The target was a DUF1722 domain-containing protein from Sporosarcina.

Target sequence: MEKETKIICNQRLILKAAQSVWAANKYFVLACSQQQYRKVREHLRPENVKLVKAYEVLSDVYTAFKEVPSTDLPQITNALYHISGYFKKVLPSAARQELDMLIQVNPKEALRILESYTLHYQVDYLLNCSLWPSKRGNCFNQITALLKDKGKTYPPNTLYWNGNSVIFKQKESNDIF

Starting minibinder sequence: DDDDEEIEVTIYRLEIGDLKILILIFDDDGKEIFLVLVLDSSGRFRFFKDPDDFREFLRRALQ

All structures and effects on binding here were computed, not measured, and each outcome reflects how a structure prediction model judged the interface.

## Mutant 1: binder position 26

Changing phenylalanine 26 to alanine sent computed binding far below that of the starting design, the first baseline. From the binder's second strand, the ring had rested against target Ile14, Tyr55 and Leu58. The mutant could not be placed reliably, probably because a methyl group cannot cover that hydrophobic patch.

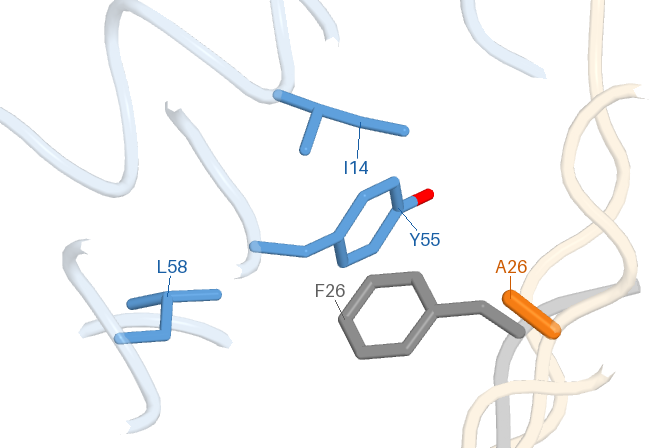
Phenylalanine 26 to alanine near target Ile14, Tyr55 and Leu58, with the old side chain gray, the new one orange and target residues blue. Throughout, dashed lines are the polar contacts of just the one model drawn; the text follows the consensus of the predictions, so the two can differ.

## Mutant 2: binder position 9

With valine 9 to glutamate, the design was expected to be a much weaker binder. Val9, in the first strand, had paired backbone to backbone with target Ile7, and the mutant had no dependable bound arrangement. A charge among nonpolar neighbors may have disrupted the pairing.

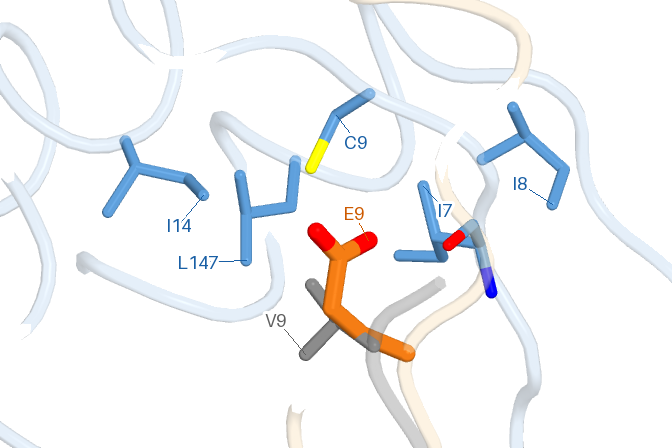
Valine 9 to glutamate, laid onto the earlier pose, near target Ile7, Cys9, Ile14 and Leu147.

## Mutant 3: binder positions 26 and 37

Phenylalanine 26 to lysine with leucine 37 to glutamine lowered computed binding sharply. Phe26 had covered the target's Tyr55 patch, while Leu37 in the third strand lay against target Tyr62, Phe65, Cys139 and Phe140. Both surfaces now faced polar side chains, which may explain why no convincing complex emerged.

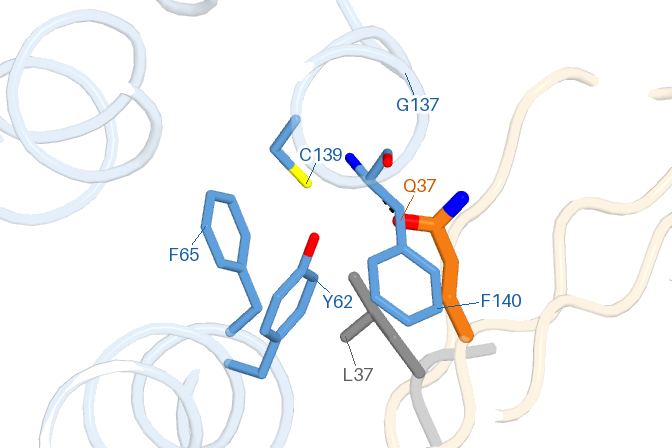
Leucine 37 to glutamine near target Tyr62, Phe65, Cys139 and Phe140.

## Mutant 4: binder position 13

Arginine 13 to phenylalanine left computed binding about level, and was not kept. This first-strand residue gave up a hydrogen bond to target Asn141, but gained packing on target Phe140 and backbone pairing with target Lys3. The exchange appeared roughly even.

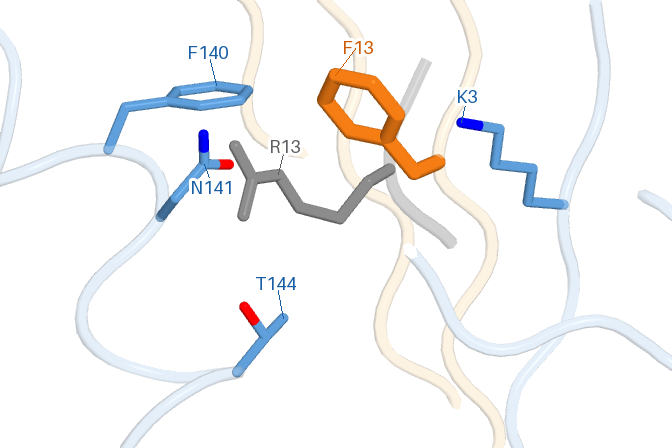
Arginine 13 to phenylalanine near target Lys3, Phe140 and Asn141.

## Mutant 5: binder position 8

After glutamate 8 to phenylalanine, computed binding went up greatly, and this mutant became the baseline. The first-strand glutamate had formed a salt bridge with target Lys6, whereas the ring lay against target Ile8. Elsewhere, binder Lys20 reached target Phe140 and binder Glu5 lost its salt bridge to target Lys53. Burying nonpolar surface along the paired strands was probably worth more than the lost charge pairs.

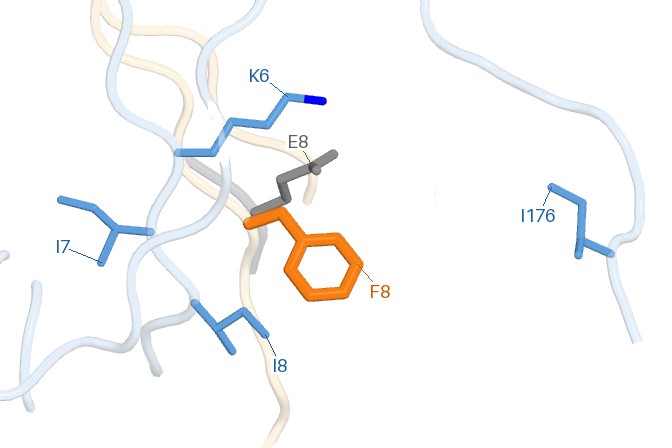
Glutamate 8 to phenylalanine near target Lys6, Ile7 and Ile8.

## Mutant 6: binder positions 5 and 13

Glutamate 5 to glutamine plus arginine 13 to glutamate gave what was expected to be a stronger binder, and both were carried forward. Loop residue 5 only grazed the target in either form. Residue 13 lost its hydrogen bond to target Asn141, kept its backbone pairing with target Lys3 and now also leaned on that lysine. An acid plausibly suited this positive neighborhood, though neither substitution was tested alone.

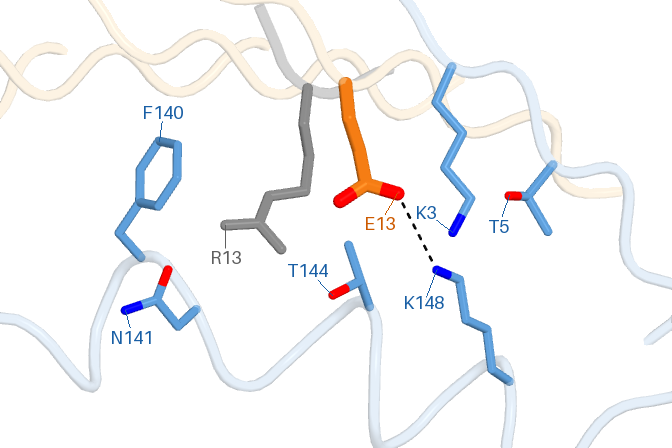
Arginine 13 to glutamate near target Lys3, Asn141 and Lys148.

## Mutant 7: binder positions 4 and 37

Computed binding fell steeply with aspartate 4 to alanine and leucine 37 to valine. The loop aspartate's salt bridge to target Arg12 disappeared. Val37 still touched target Tyr62 and Phe140, but being shorter may have filled the space less well. Either change could have been responsible.

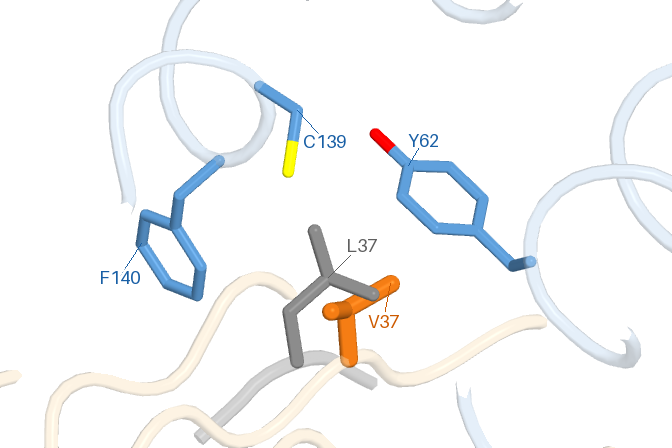
Leucine 37 to valine near target Tyr62, Cys139 and Phe140.

## Mutant 8: binder positions 3 and 26

The mutant combining aspartate 3 to alanine and phenylalanine 26 to leucine was expected to be a weaker binder. Loop residue 3 kept backbone bonding to target Arg12 but lost it to Gln11. Leu26 reached target Tyr55 but no longer Ile14, suggesting that it covered the patch less fully than a ring.

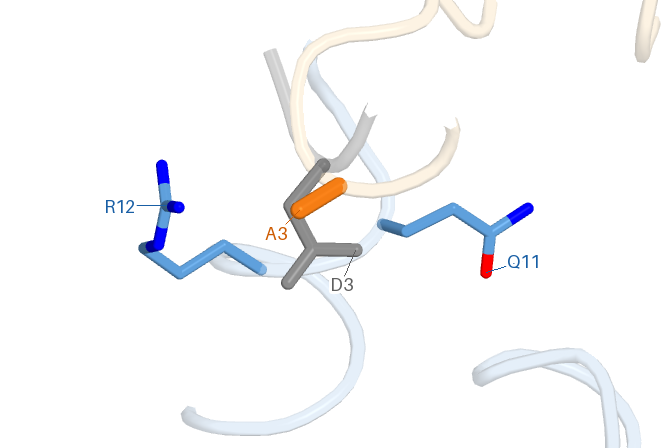
Aspartate 3 to alanine near target Gln11 and Arg12.

## Mutant 9: binder positions 37 and 39

Leucine 37 to lysine with leucine 39 to threonine brought a large drop in computed binding. Lys37 left target Tyr62, lying instead along target Cys139 and Phe140 and hydrogen bonding to the backbone of Gly137. Thr39, also in the third strand, lost the leucine's hold on target Phe140. The new polar bond apparently could not replace the hydrophobic cover.

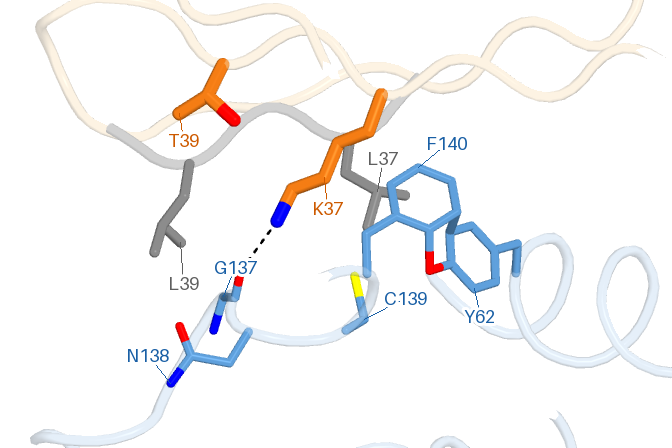
Leucine 37 to lysine and leucine 39 to threonine near target Tyr62, Gly137 and Phe140.

## Mutant 10: binder positions 11 and 47

Computed binding went down for isoleucine 11 to serine together with phenylalanine 47 to valine. Ser11 kept the first strand's backbone pairing with target Thr5 but lost packing on target Ile7, Thr144 and Leu147. In the fourth strand, Val47 retained target Tyr62 but fell short of Ser59 and Thr63. Both substitutions removed nonpolar bulk, so their effects could not be separated.

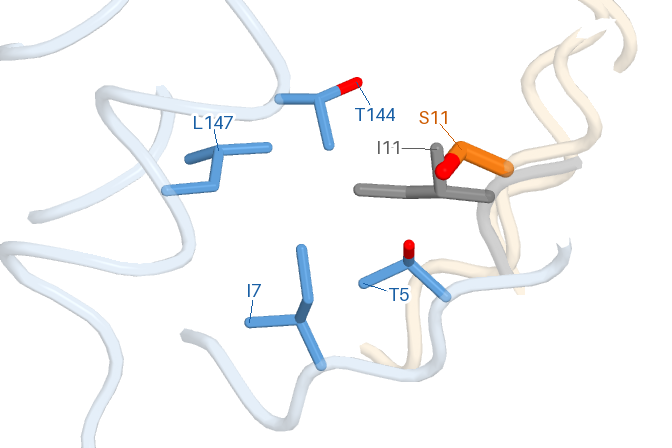
Isoleucine 11 to serine near target Thr5, Ile7, Thr144 and Leu147.

## Mutant 11: binder position 11

Isoleucine 11 to valine made no real difference to computed binding, and the baseline stood. Like serine, valine kept the backbone pairing with target Thr5 and lost the side-chain packing. Those contacts therefore seemed dispensable, and the previous drop more likely came from serine's polarity or from binder Val47.

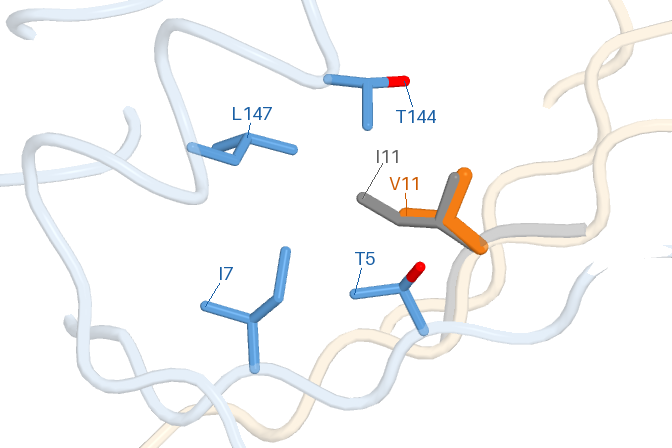
Isoleucine 11 to valine near target Thr5, Ile7, Thr144 and Leu147.

## Mutant 12: binder positions 12 and 22

Tyrosine 12 to arginine and leucine 22 to isoleucine raised computed binding, and both entered the baseline. The first-strand tyrosine had engaged target Glu4. Arginine still lay against it, added a salt bridge to target Glu2 and hydrogen bonded to the backbone of target Asp175 and Ile176, despite the nearby positive charge of target Lys171.

Ile22, in the second strand, kept the leucine's contacts with target Phe140 and Thr144. Binder Ile23, Phe34 and Val36 newly met target Phe177. Securing the target's C-terminal tail may explain the gain, although the pair was not tested separately.

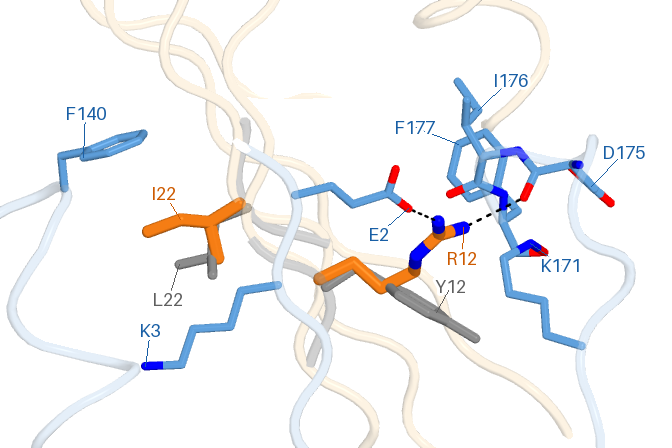
Tyrosine 12 to arginine and leucine 22 to isoleucine near target Glu2, Phe140, Asp175, Ile176 and Phe177.

## Mutant 13: binder positions 8 and 37

With phenylalanine 8 to methionine and leucine 37 to valine, a much weaker binder was expected. In this baseline, Phe8 touched target Ile8, Tyr154, Tyr160 and Asn162. Methionine kept Ile8 but traded the others for target Leu159 and Val166. Val37 again retained its contacts, yet was present in another steep decline, which cast suspicion on it without isolating it.

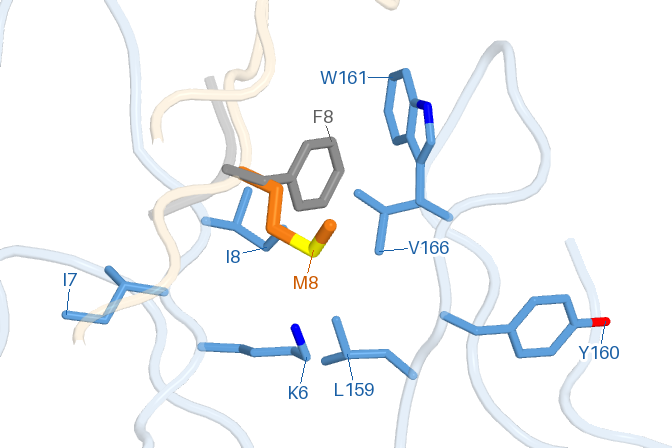
Phenylalanine 8 to methionine near target Ile8, Leu159, Tyr160 and Val166.

## Mutant 14: binder positions 8 and 37

Phenylalanine 8 to leucine with leucine 37 to arginine drove computed binding far down. Leu8 touched only target Val166, Arg37 kept target Phe140 but lost Tyr62, and the binder shifted on the target. Losing the ring and putting a charge on a hydrophobic surface probably both contributed.

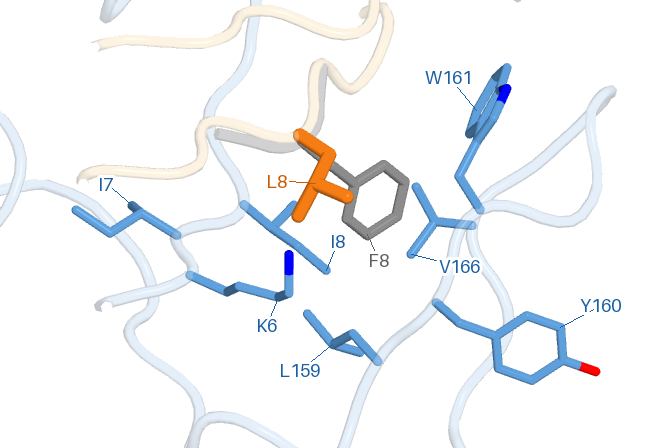
Phenylalanine 8 to leucine near target Ile8, Tyr160 and Val166.

## Mutant 15: binder positions 8 and 39

Phenylalanine 8 to glutamate plus leucine 39 to glutamine lowered computed binding. The restored glutamate merely brushed target Lys6 and Ile7, while Gln39 stayed against target Phe140. The decline was consistent with the earlier benefit of the ring at position 8, though glutamine may have added to it.

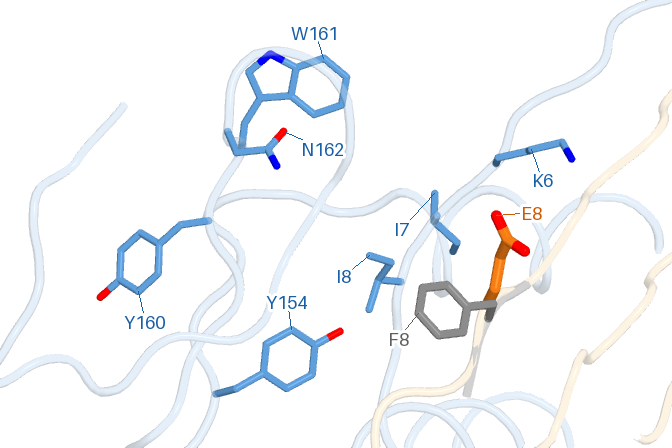
Phenylalanine 8 to glutamate near target Lys6, Ile7, Tyr154 and Tyr160.

## Mutant 16: binder positions 23 and 39

A weaker binder was expected from isoleucine 23 to serine and leucine 39 to tyrosine. Second-strand Ile23 had supported target Ile176 and Phe177, whereas serine made no lasting contact. Tyr39 kept target Phe140 and added a hydrogen bond to the backbone of target Gly137. Lost packing against the tail seemed the likelier cause.

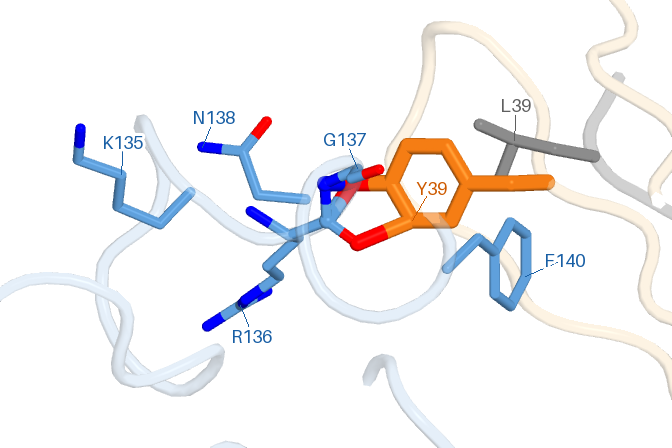
Leucine 39 to tyrosine near target Gly137 and Phe140.

## Mutant 17: binder position 20

Computed binding held steady after lysine 20 to valine, which was not adopted. Both side chains rested on target Phe140 from the second strand, suggesting that this contact needed some aliphatic surface but no charge.

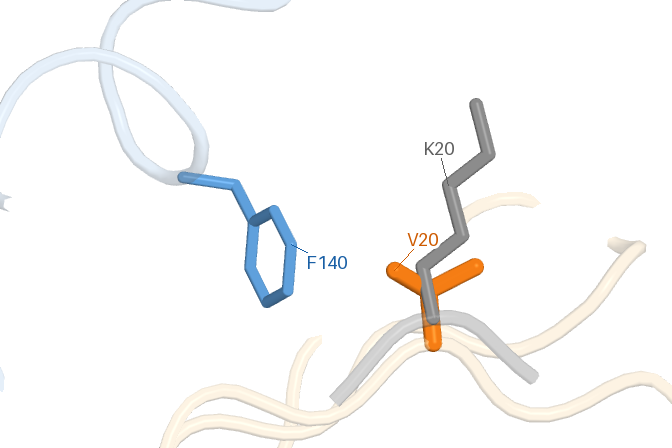
Lysine 20 to valine beside target Phe140.

## Mutant 18: binder positions 13 and 22

Glutamate 13 to serine with isoleucine 22 to phenylalanine cut computed binding heavily. Ser13 kept backbone pairing with target Lys3, but lost packing on target Lys3 and Thr144 and the salt bridge that glutamate made to target Lys148 in this baseline. Phe22 touched target Phe140 but no longer Thr144. The missing charge pair, an ill-fitting ring or both could explain the fall.

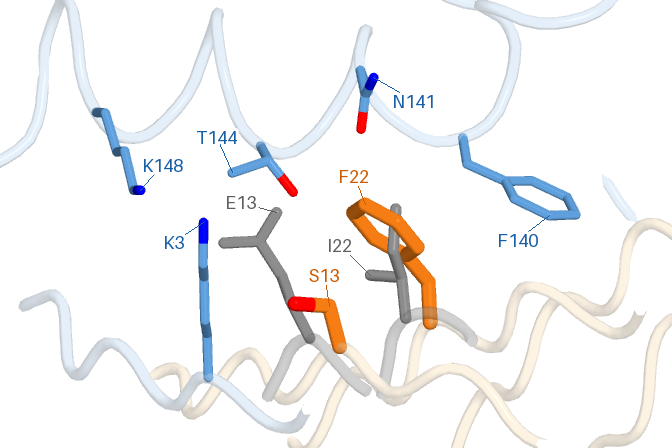
Glutamate 13 to serine and isoleucine 22 to phenylalanine near target Lys3, Phe140, Thr144 and Lys148.

## Mutant 19: binder positions 7 and 33

Isoleucine 7 to tryptophan and isoleucine 33 to proline produced what was expected to be a far weaker binder. First-strand Trp7 kept backbone pairing with target Cys9 and packing on target Ile14 and Tyr55, lost Asn10, and reached Gln11 and Lys53. Pro33 still touched target Tyr55. These contacts did not explain the fall, but proline lacks a backbone NH and may have disturbed the third strand.

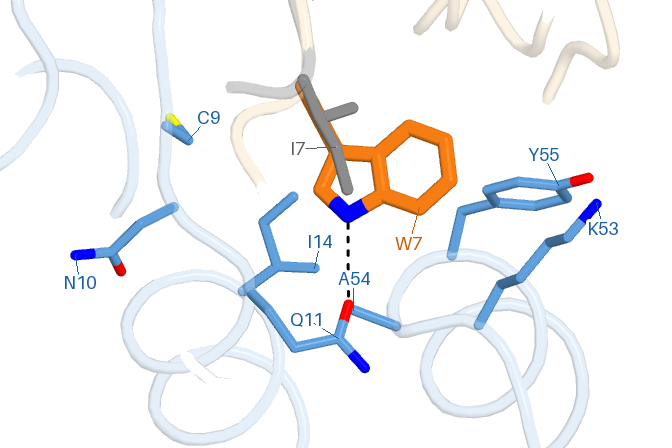
Isoleucine 7 to tryptophan near target Cys9, Gln11, Ile14, Lys53 and Tyr55.

## What the predictions favored

The best design was mutant 12, which had a confidently predicted interface and was expected to be a much stronger binder than the start. It carried glutamate 5 to glutamine, glutamate 8 to phenylalanine, tyrosine 12 to arginine, arginine 13 to glutamate and leucine 22 to isoleucine.

Final sequence: DDDDQEIFVTIRELEIGDLKIIILIFDDDGKEIFLVLVLDSSGRFRFFKDPDDFREFLRRALQ

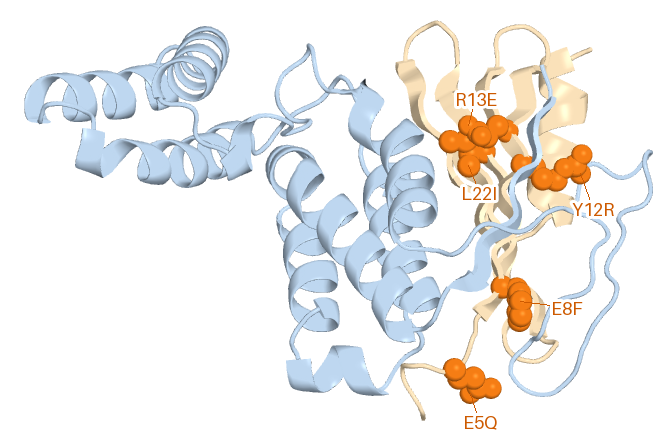
The final complex, with the target pale blue, the binder pale orange and side chains that differ from the start as orange spheres.

The predictions favored a binder whose first strand paired with the target's N-terminal strand, beside a hydrophobic sheet face covering the target's helices. Single substitutions gave the firmest evidence, supporting binder Phe8 by target Ile8, nonpolar Val9 in the paired strand, and bulky Phe26 on target Ile14 and Tyr55.

Paired substitutions pointed, less certainly, to binder Leu37 and Phe47 around target Tyr62, Ile22 and Leu39 on target Phe140, and Ile23 against the target's tail. Charges were favored where they had partners, with binder Arg12 by target Glu2 and binder Glu13 by target Lys3 and Lys148. Binder positions 11 and 20 tolerated valine.

The changes to avoid, on these predictions, were a charge at binder position 9, smaller side chains at 8 or 26, a shorter or polar one at 37, and possibly proline within the sheet.